The target is the Transposase IS110-like N-terminal domain-containing protein from Eubacteriales.

Target sequence: MQKRESYLYVGMDLHKKTHTAVLVNCWNEKLETLVIENKPAEFEKLVKRVNRKAPSIGLTPVYGLENAYGHGRSLAVYLLEKGCVVKDVNPVLAYNRRRSAPTMKKNYEYDAYCVAMVLINQLHTLPDAKPADNYWTLS

Starting nanobody (VHH) binder, numbered sequentially along the chain: QVQLQESGGGLVEAGGSLRLSCLGSGLTSIFNYVGWFRQAPGKEREFVASIHWKEGVTNYADSVKGRFTISRDNAKNTVYLQMSSLKPEDTAVYYCAGFGADIDDVWGQGTQVTVSS

This is the structural model for those sequences.
Amino acid sequence: MQKRESYLYVGMDLHKKTHTAVLVNCWNEKLETLVIENKPAEFEKLVKRVNRKAPSIGLTPVYGLENAYGHGRSLAVYLLEKGCVVKDVNPVLAYNRRRSAPTMKKNYEYDAYCVAMVLINQLHTLPDAKPADNYWTLS
Amino acid sequence: QVQLQESGGGLVEAGGSLRLSCLGSGLTSIFNYVGWFRQAPGKEREFVASIHWKEGVTNYADSVKGRFTISRDNAKNTVYLQMSSLKPEDTAVYYCAGFGADIDDVWGQGTQVTVSS
């Protein structure tokens, strides 16, 4: 098991039309924010950017997805097919994190950041995301 | 304007040691990480080591673990790469690079390291 300091934490806020990613290290330093459309070509853009950033600073990426079985299902399947490490972030954990922060204004970047915070603090106890059976049925 | 300048490269025999320096000038506080990379002739540039500027935590490529040590001296605005047990496979141009939030990566000019057998 790698040390917490060796991971690049990718927190994902997942919605019907778009997804927001916040890339954070274990000291809560935001390294980058990306917004992608919920489309396969955009998933490739995300993975390419993360795979460029993480090795450049010697980190290993790990993804946290709040809605991996809802709006984020296709992204979760894509990430797993590319060999990415994907954690399922319980919506209650992300909600409780958002409520405990002093911020007065909600937005997608902050929501993604909160998912990353859960990922950082609970990496070893969060379950791996699992793809749906119909996504494993190759045509 | 932030700049990085490598120094300390040269010719060394296999099994020998060399220390590279990466001197920063300008507003280097914008970096979260500083790293060393290398590029051998005909090969792609590869990651060697990185250090978190504030916390001092280091990361290494597997090929150099146990032989190379990255360190920093914040007072001198300098990052070092101590290379030991050098092999001919370590021959490359070594680059220093700085990485921060919402900024373009900053790269030095490179310094040649040649390890003879």

All structures and binding effects described here are computed predictions, not measurements.

What does Asn32→Ile do in the binder's CDR1, where the asparagine rests against the target's Leu31?

Prediction: The mutant is predicted to bind better than the starting design and becomes the baseline, the design on which further mutations are made. Ile32 keeps the contact with Leu31 and also touches target Glu29. A branched hydrocarbon probably suits the leucine and the nonpolar stem of the glutamate better than a polar amide does.

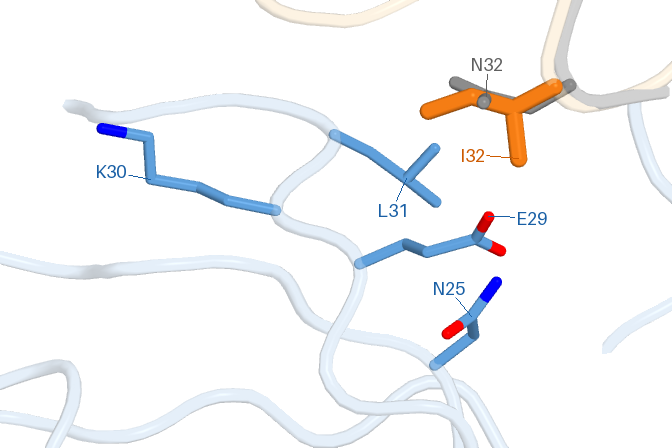
Asn32→Ile, with the old side chain in gray, the new one in orange, and target Asn25, Glu29, Lys30 and Leu31 in blue. Throughout, dashed lines are the polar contacts of just the one model drawn; the discussion ignores those that don't recur across predictions.

In CDR2, Glu55 lies against the target's Trp27. What happens when Glu55→Arg reverses its charge?

Prediction: Predicted affinity is higher, and Arg55 joins Ile32 in the baseline. The partner is still Trp27. A positive guanidinium group can interact favorably with an aromatic ring, and it may also be more welcome than an acid near target Glu29.

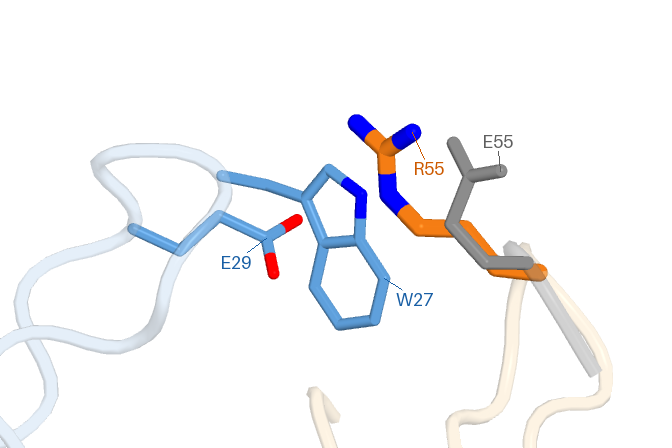
Glu55→Arg beside target Trp27 and Glu29.

Tyr33 in CDR1 hydrogen-bonds to target Asn25 and packs against target Leu31 and Ile57. How does Tyr33→Met fare?

Prediction: This mutant is predicted to bind far worse, so Tyr33 stays. No reliable bound arrangement emerges, leaving no new contacts to inspect. Methionine is hydrophobic, but it likely cannot stand in for a rigid ring tipped with a hydroxyl.

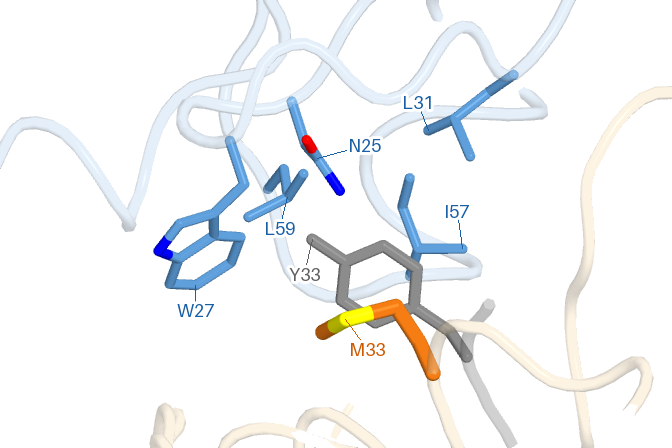
Tyr33→Met with target Asn25, Trp27, Leu31, Ile57 and Leu59.

Phe99 in CDR3 sits against Ser56 and Ile57 on a target helix. What comes of enlarging the ring with Phe99→Trp?

Prediction: The predicted affinity is lower, and the baseline keeps Phe99. Tryptophan touches both residues and adds a hydrogen bond to Ser56, so the contacts alone do not explain the loss. The larger ring may fit less comfortably against the helix.

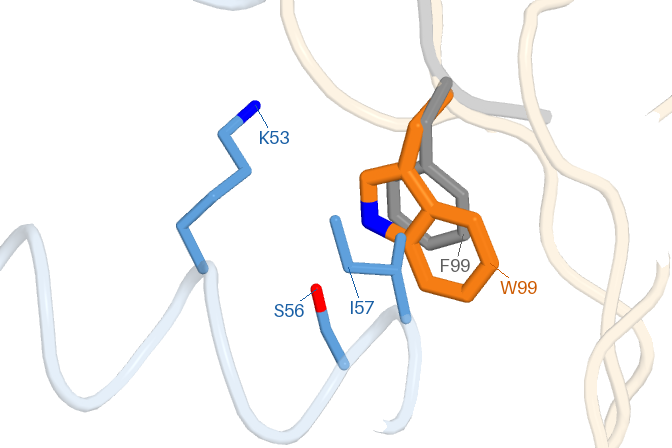
Phe99→Trp near target Lys53, Ser56 and Ile57.

The binder's Arg55 leans on target Trp27. What if Arg55→Gly removes the side chain?

Prediction: The glycine mutant is predicted to bind worse and is set aside. Position 55 now has no lasting contact with the target. The lost packing on Trp27 is the likely cost, and a more flexible CDR2 may add to it.

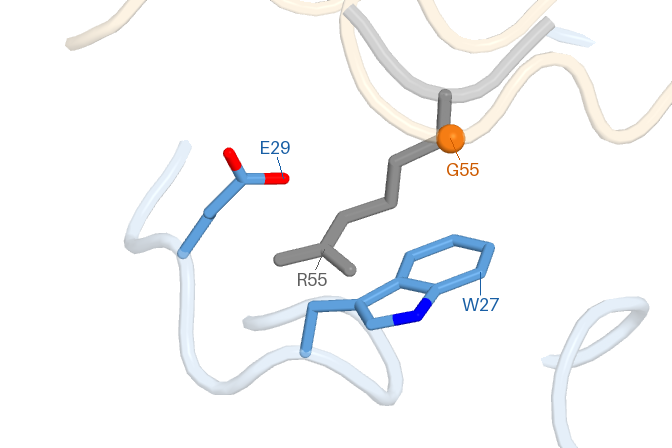
Arg55→Gly with target Trp27 and Glu29.

Val57 in CDR2 touches the target's Glu5 and Trp27. What is the effect of adding one carbon through Val57→Ile?

Prediction: Affinity is predicted to be lower, so valine remains. Isoleucine meets the same two residues, and the contacts offer no clear explanation. Perhaps valine already fills the available space.

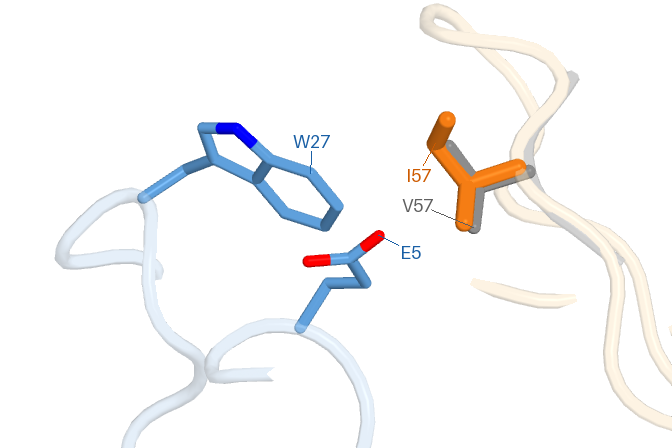
Val57→Ile next to target Glu5 and Trp27.

How does the binder respond to Tyr33→Gly, which deletes the CDR1 side chain that reaches target Asn25, Leu31 and Ile57?

Prediction: Predicted affinity is far lower, and the mutation is dropped. The mutant cannot be placed on the target with confidence. Glycine offers neither a packing surface nor a side-chain hydrogen bond, which plausibly leaves this patch without a partner.

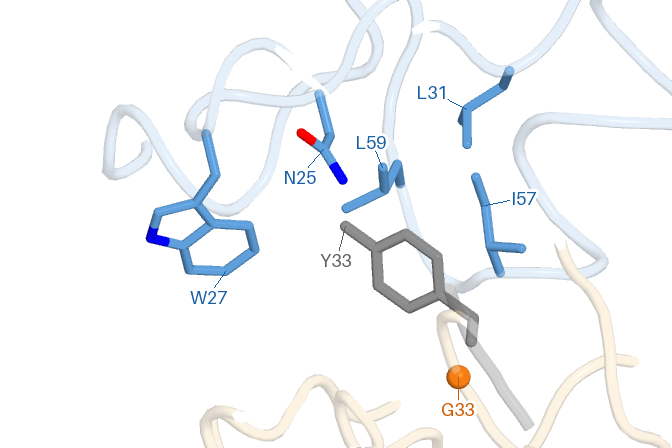
Tyr33→Gly among target Asn25, Trp27, Leu31, Ile57 and Leu59.

Arg55→Ala trims the CDR2 side chain that lies on target Trp27 down to a methyl group. How does that compare with the baseline?

Prediction: With alanine, the design is predicted to bind worse, and Arg55 is retained. Ala55 still touches Trp27. This suggests that contact alone is not enough, and that arginine's length or charge contributes.

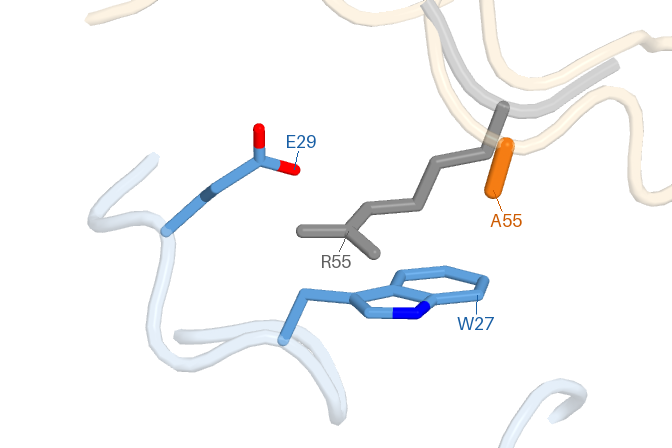
Arg55→Ala alongside target Trp27 and Glu29.

Lys54 in CDR2 makes no consistent contact with the target. Does Lys54→Arg change anything?

Prediction: Predicted affinity is about the same, and the baseline keeps lysine. Arg54 does form a salt bridge with target Glu29. The cost of shedding water and restraining a long side chain may cancel what the charge pair gains.

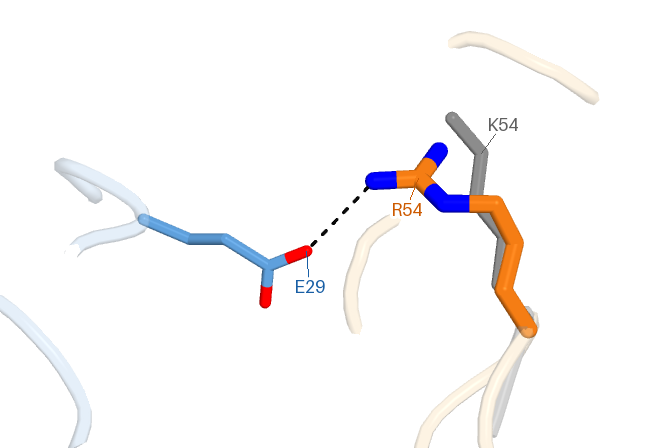
Lys54→Arg and target Glu29.

Tyr33→Asp puts a short acid where the binder's tyrosine bonds to target Asn25 and covers target Leu31 and Ile57. What follows?

Prediction: The mutant is predicted to bind far worse and is not kept. Its position on the target is uncertain. Aspartate is probably too short to reproduce the tyrosine's hydrogen bond, and its charge is a poor match for two hydrophobic neighbors.

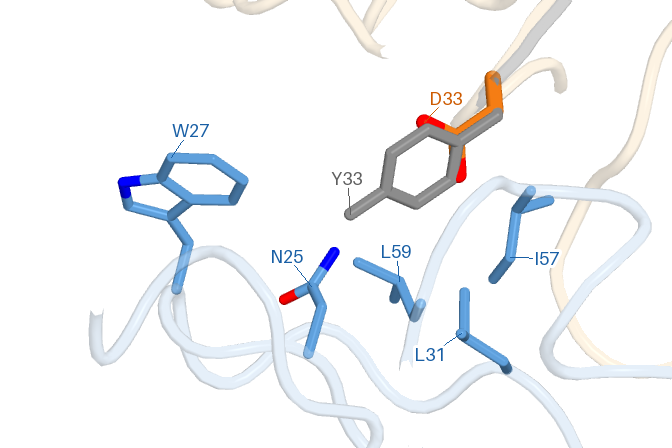
Tyr33→Asp shown with target Asn25, Trp27, Leu31, Ile57 and Leu59.

What about Tyr33→Phe, which keeps the ring that meets target Leu31 and Ile57 and omits the hydroxyl available to target Asn25?

Prediction: Even this small mutation leaves predicted affinity far lower, with no dependable model of the complex. Tyr33 stays. Since only the hydroxyl differs, its hydrogen bond to Asn25 is probably a key part of what tyrosine supplies.

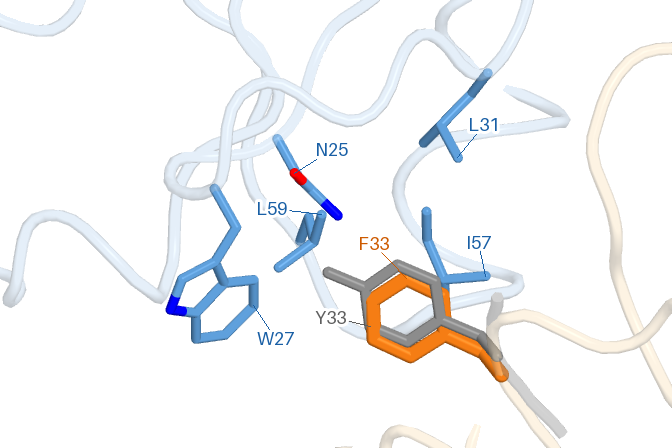
Tyr33→Phe near target Asn25, Trp27, Leu31, Ile57 and Leu59.

His52 in CDR2 contacts target Trp27 and hydrogen-bonds to target Glu29. Where does His52→Asn lead?

Prediction: The design is predicted to bind better, so the baseline now carries Ile32, Asn52 and Arg55. Asparagine makes the same kinds of contact with the same partners, which leaves the gain unexplained. One possibility is that the smaller amide reaches Glu29 with less crowding beside Trp27.

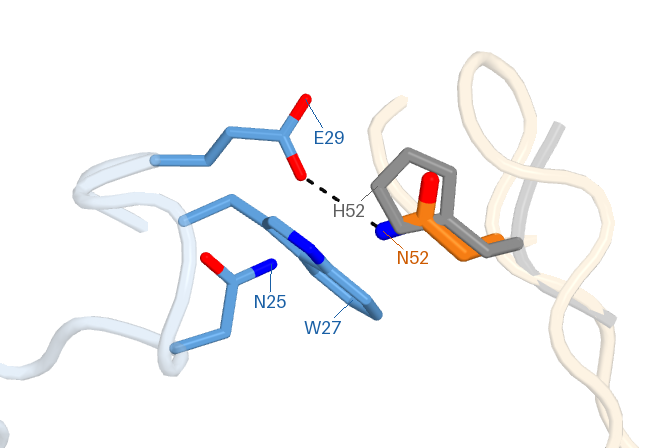
His52→Asn with target Asn25, Trp27 and Glu29.

In this baseline, binder Arg55 still rests on target Trp27. How does a neutral amide do there, in Arg55→Asn?

Prediction: Predicted affinity is lower, and arginine keeps its place. Asn55 touches Trp27, but the binder's Asn52 no longer does. The shorter, uncharged side chain may be a weaker partner for the ring and may also alter how the loop sits.

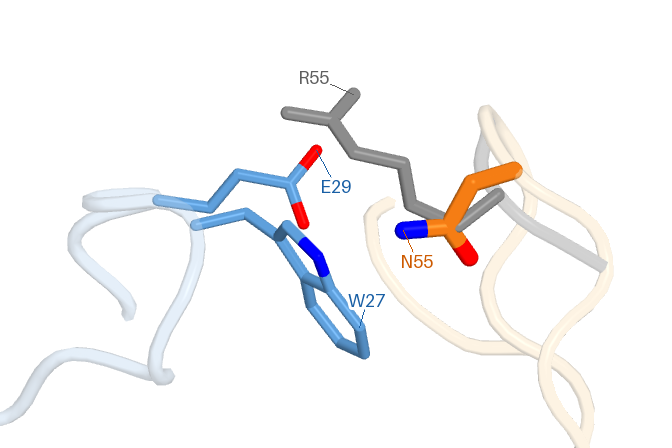
Arg55→Asn beside target Trp27 and Glu29.

Ile32 in CDR1 lies against the target's Glu29 and Leu31. What does Ile32→Gln bring?

Prediction: The glutamine mutant is predicted to bind far worse, so Ile32 is kept. Gln32 touches Leu31 and hydrogen-bonds to the backbone of target Lys30, but no longer packs on Glu29. Elsewhere, binder Asn59 gains a hydrogen bond to target Ser6, while binder Phe47 loses touch with target Ser56 and binder Asp105 loses its salt bridge to target Lys53. Both amides tried at position 32 trail isoleucine, suggesting that nonpolar packing here helps seat the wider interface.

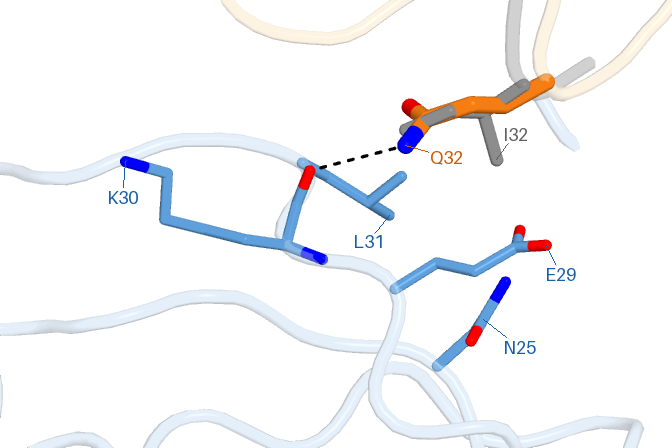
Ile32→Gln with target Asn25, Glu29, Lys30 and Leu31.

In the baseline, Asp102 of CDR3 forms a salt bridge with target Lys30 and engages a target strand, with a backbone-to-backbone hydrogen bond to Leu31, packing on Glu32 and a hydrogen bond to the backbone of Thr33. What is the result of Asp102→Pro?

Prediction: Affinity is predicted to be far lower, and Asp102 remains. Pro102 holds none of these contacts. Proline lacks both the carboxylate and a backbone NH, and it restricts the loop's shape, any of which could prevent pairing with the strand.

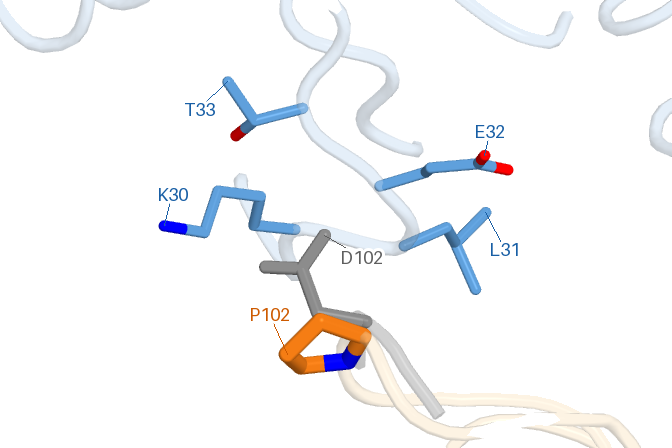
Asp102→Pro by target Lys30, Leu31, Glu32 and Thr33.

With Asn52 now in the binder, how does Tyr33→Asp turn out? The tyrosine it replaces still bonds to target Asn25 and packs against target Leu31 and Ile57.

Prediction: Once again the mutant is predicted to bind far worse, and the baseline stands. This time the binder docks differently, with Asp33 forming a salt bridge to target Lys53 and touching Ile57. That charge pair apparently cannot make up for leaving Asn25 and Leu31.

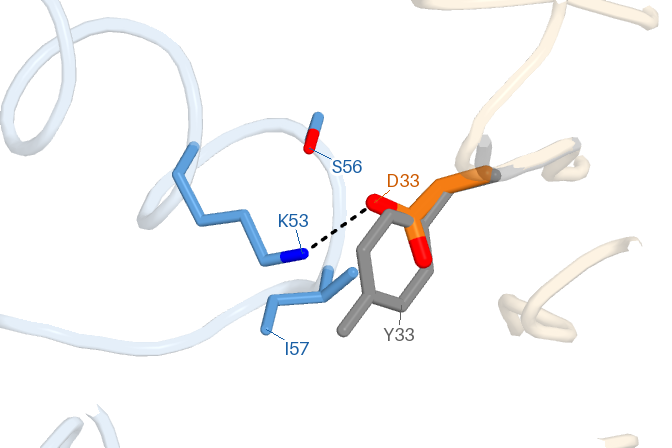
Tyr33→Asp, with the old binder laid onto the new pose, near target Lys53, Ser56 and Ile57.

And how does Arg55→Gly, which removes a CDR2 side chain packed on target Trp27, behave in the Asn52 baseline?

Prediction: Predicted affinity is far lower, so Arg55 stays. Gly55 makes no stable contact with the target, although binder Tyr33 gains some packing on target Asn25. The drop is larger than with His52 in place, perhaps because the smaller Asn52 leaves more of the hold on Trp27 to arginine.

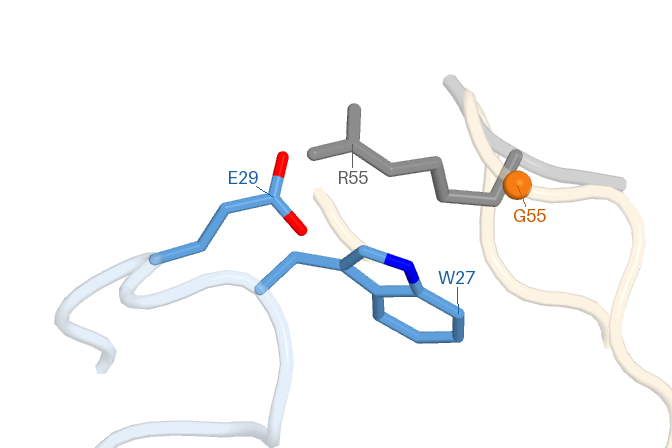
Arg55→Gly next to target Trp27 and Glu29.

Binder Asp102 pairs with target Lys30 and runs along target Leu31, Glu32 and Thr33. What does the opposite charge do, in Asp102→Arg?

Prediction: This mutant is predicted to bind worse and is not adopted. Arg102 finds no steady partner on the target. Repulsion from Lys30 is a likely cause, and since arginine keeps the backbone NH that proline lacks, the acidic side chain itself appears to matter.

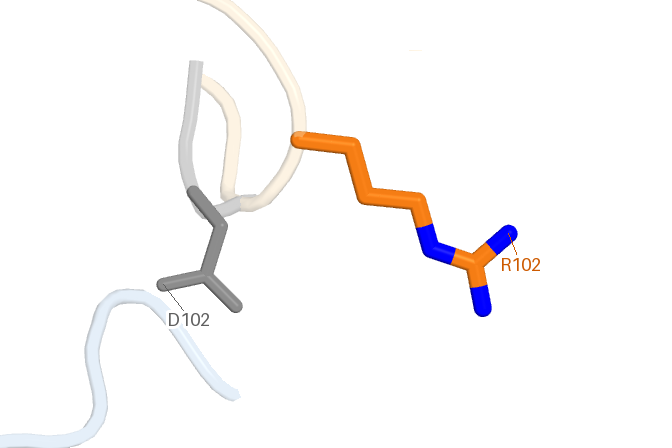
Asp102→Arg, with the old binder laid onto the new pose and no target residue close enough to be drawn.

The best design overall combines Asn32→Ile, His52→Asn and Glu55→Arg. It is predicted to bind far better than the starting nanobody, with moderate confidence in the modelled interface.

Final sequence: QVQLQESGGGLVEAGGSLRLSCLGSGLTSIFIYVGWFRQAPGKEREFVASINWKRGVTNYADSVKGRFTISRDNAKNTVYLQMSSLKPEDTAVYYCAGFGADIDDVWGQGTQVTVSS

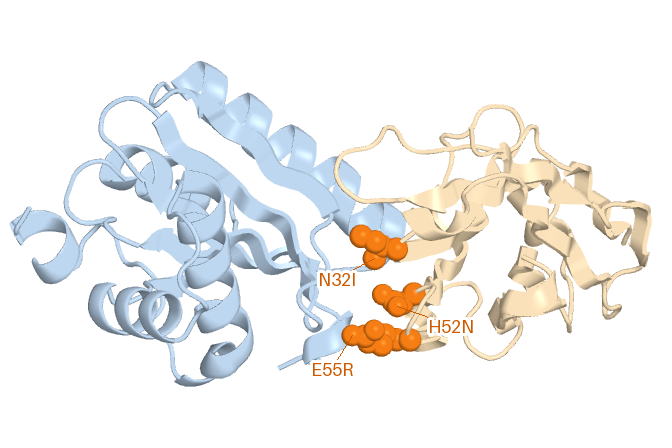
The whole final complex, with the target in pale blue, the binder in pale orange and the side chains that differ from the start as orange spheres.

Against this target, the predictions favor a CDR1 with tyrosine at position 33, its ring on target Leu31 and Ile57 and its hydroxyl free to bond with target Asn25. Next to it, position 32 does best with nonpolar isoleucine. In CDR2, they favor gathering around target Trp27 with a long, positive arginine at 55, a compact valine at 57, and a small asparagine at 52 that also hydrogen-bonds to target Glu29.

In CDR3, the predictions favor phenylalanine at 99 against the target helix, and aspartate at 102 to meet target Lys30 and the adjoining strand. The modelled interface also includes the salt bridge from binder Asp105 to target Lys53, and framework residues Phe37, Phe47, Ser50 and Asn59 along target Ser56 to Gly58, though no mutant tests these positions.

The predictions argue against replacing binder Tyr33, even with phenylalanine, and against amides at 32, shorter or acidic residues at 55, extra bulk at 57 or 99, and proline or arginine at 102. They also give no automatic reward for a new hydrogen bond or salt bridge: Trp99, Arg54, Gln32 and Asp33 each form one in a mutant binder without raising predicted affinity.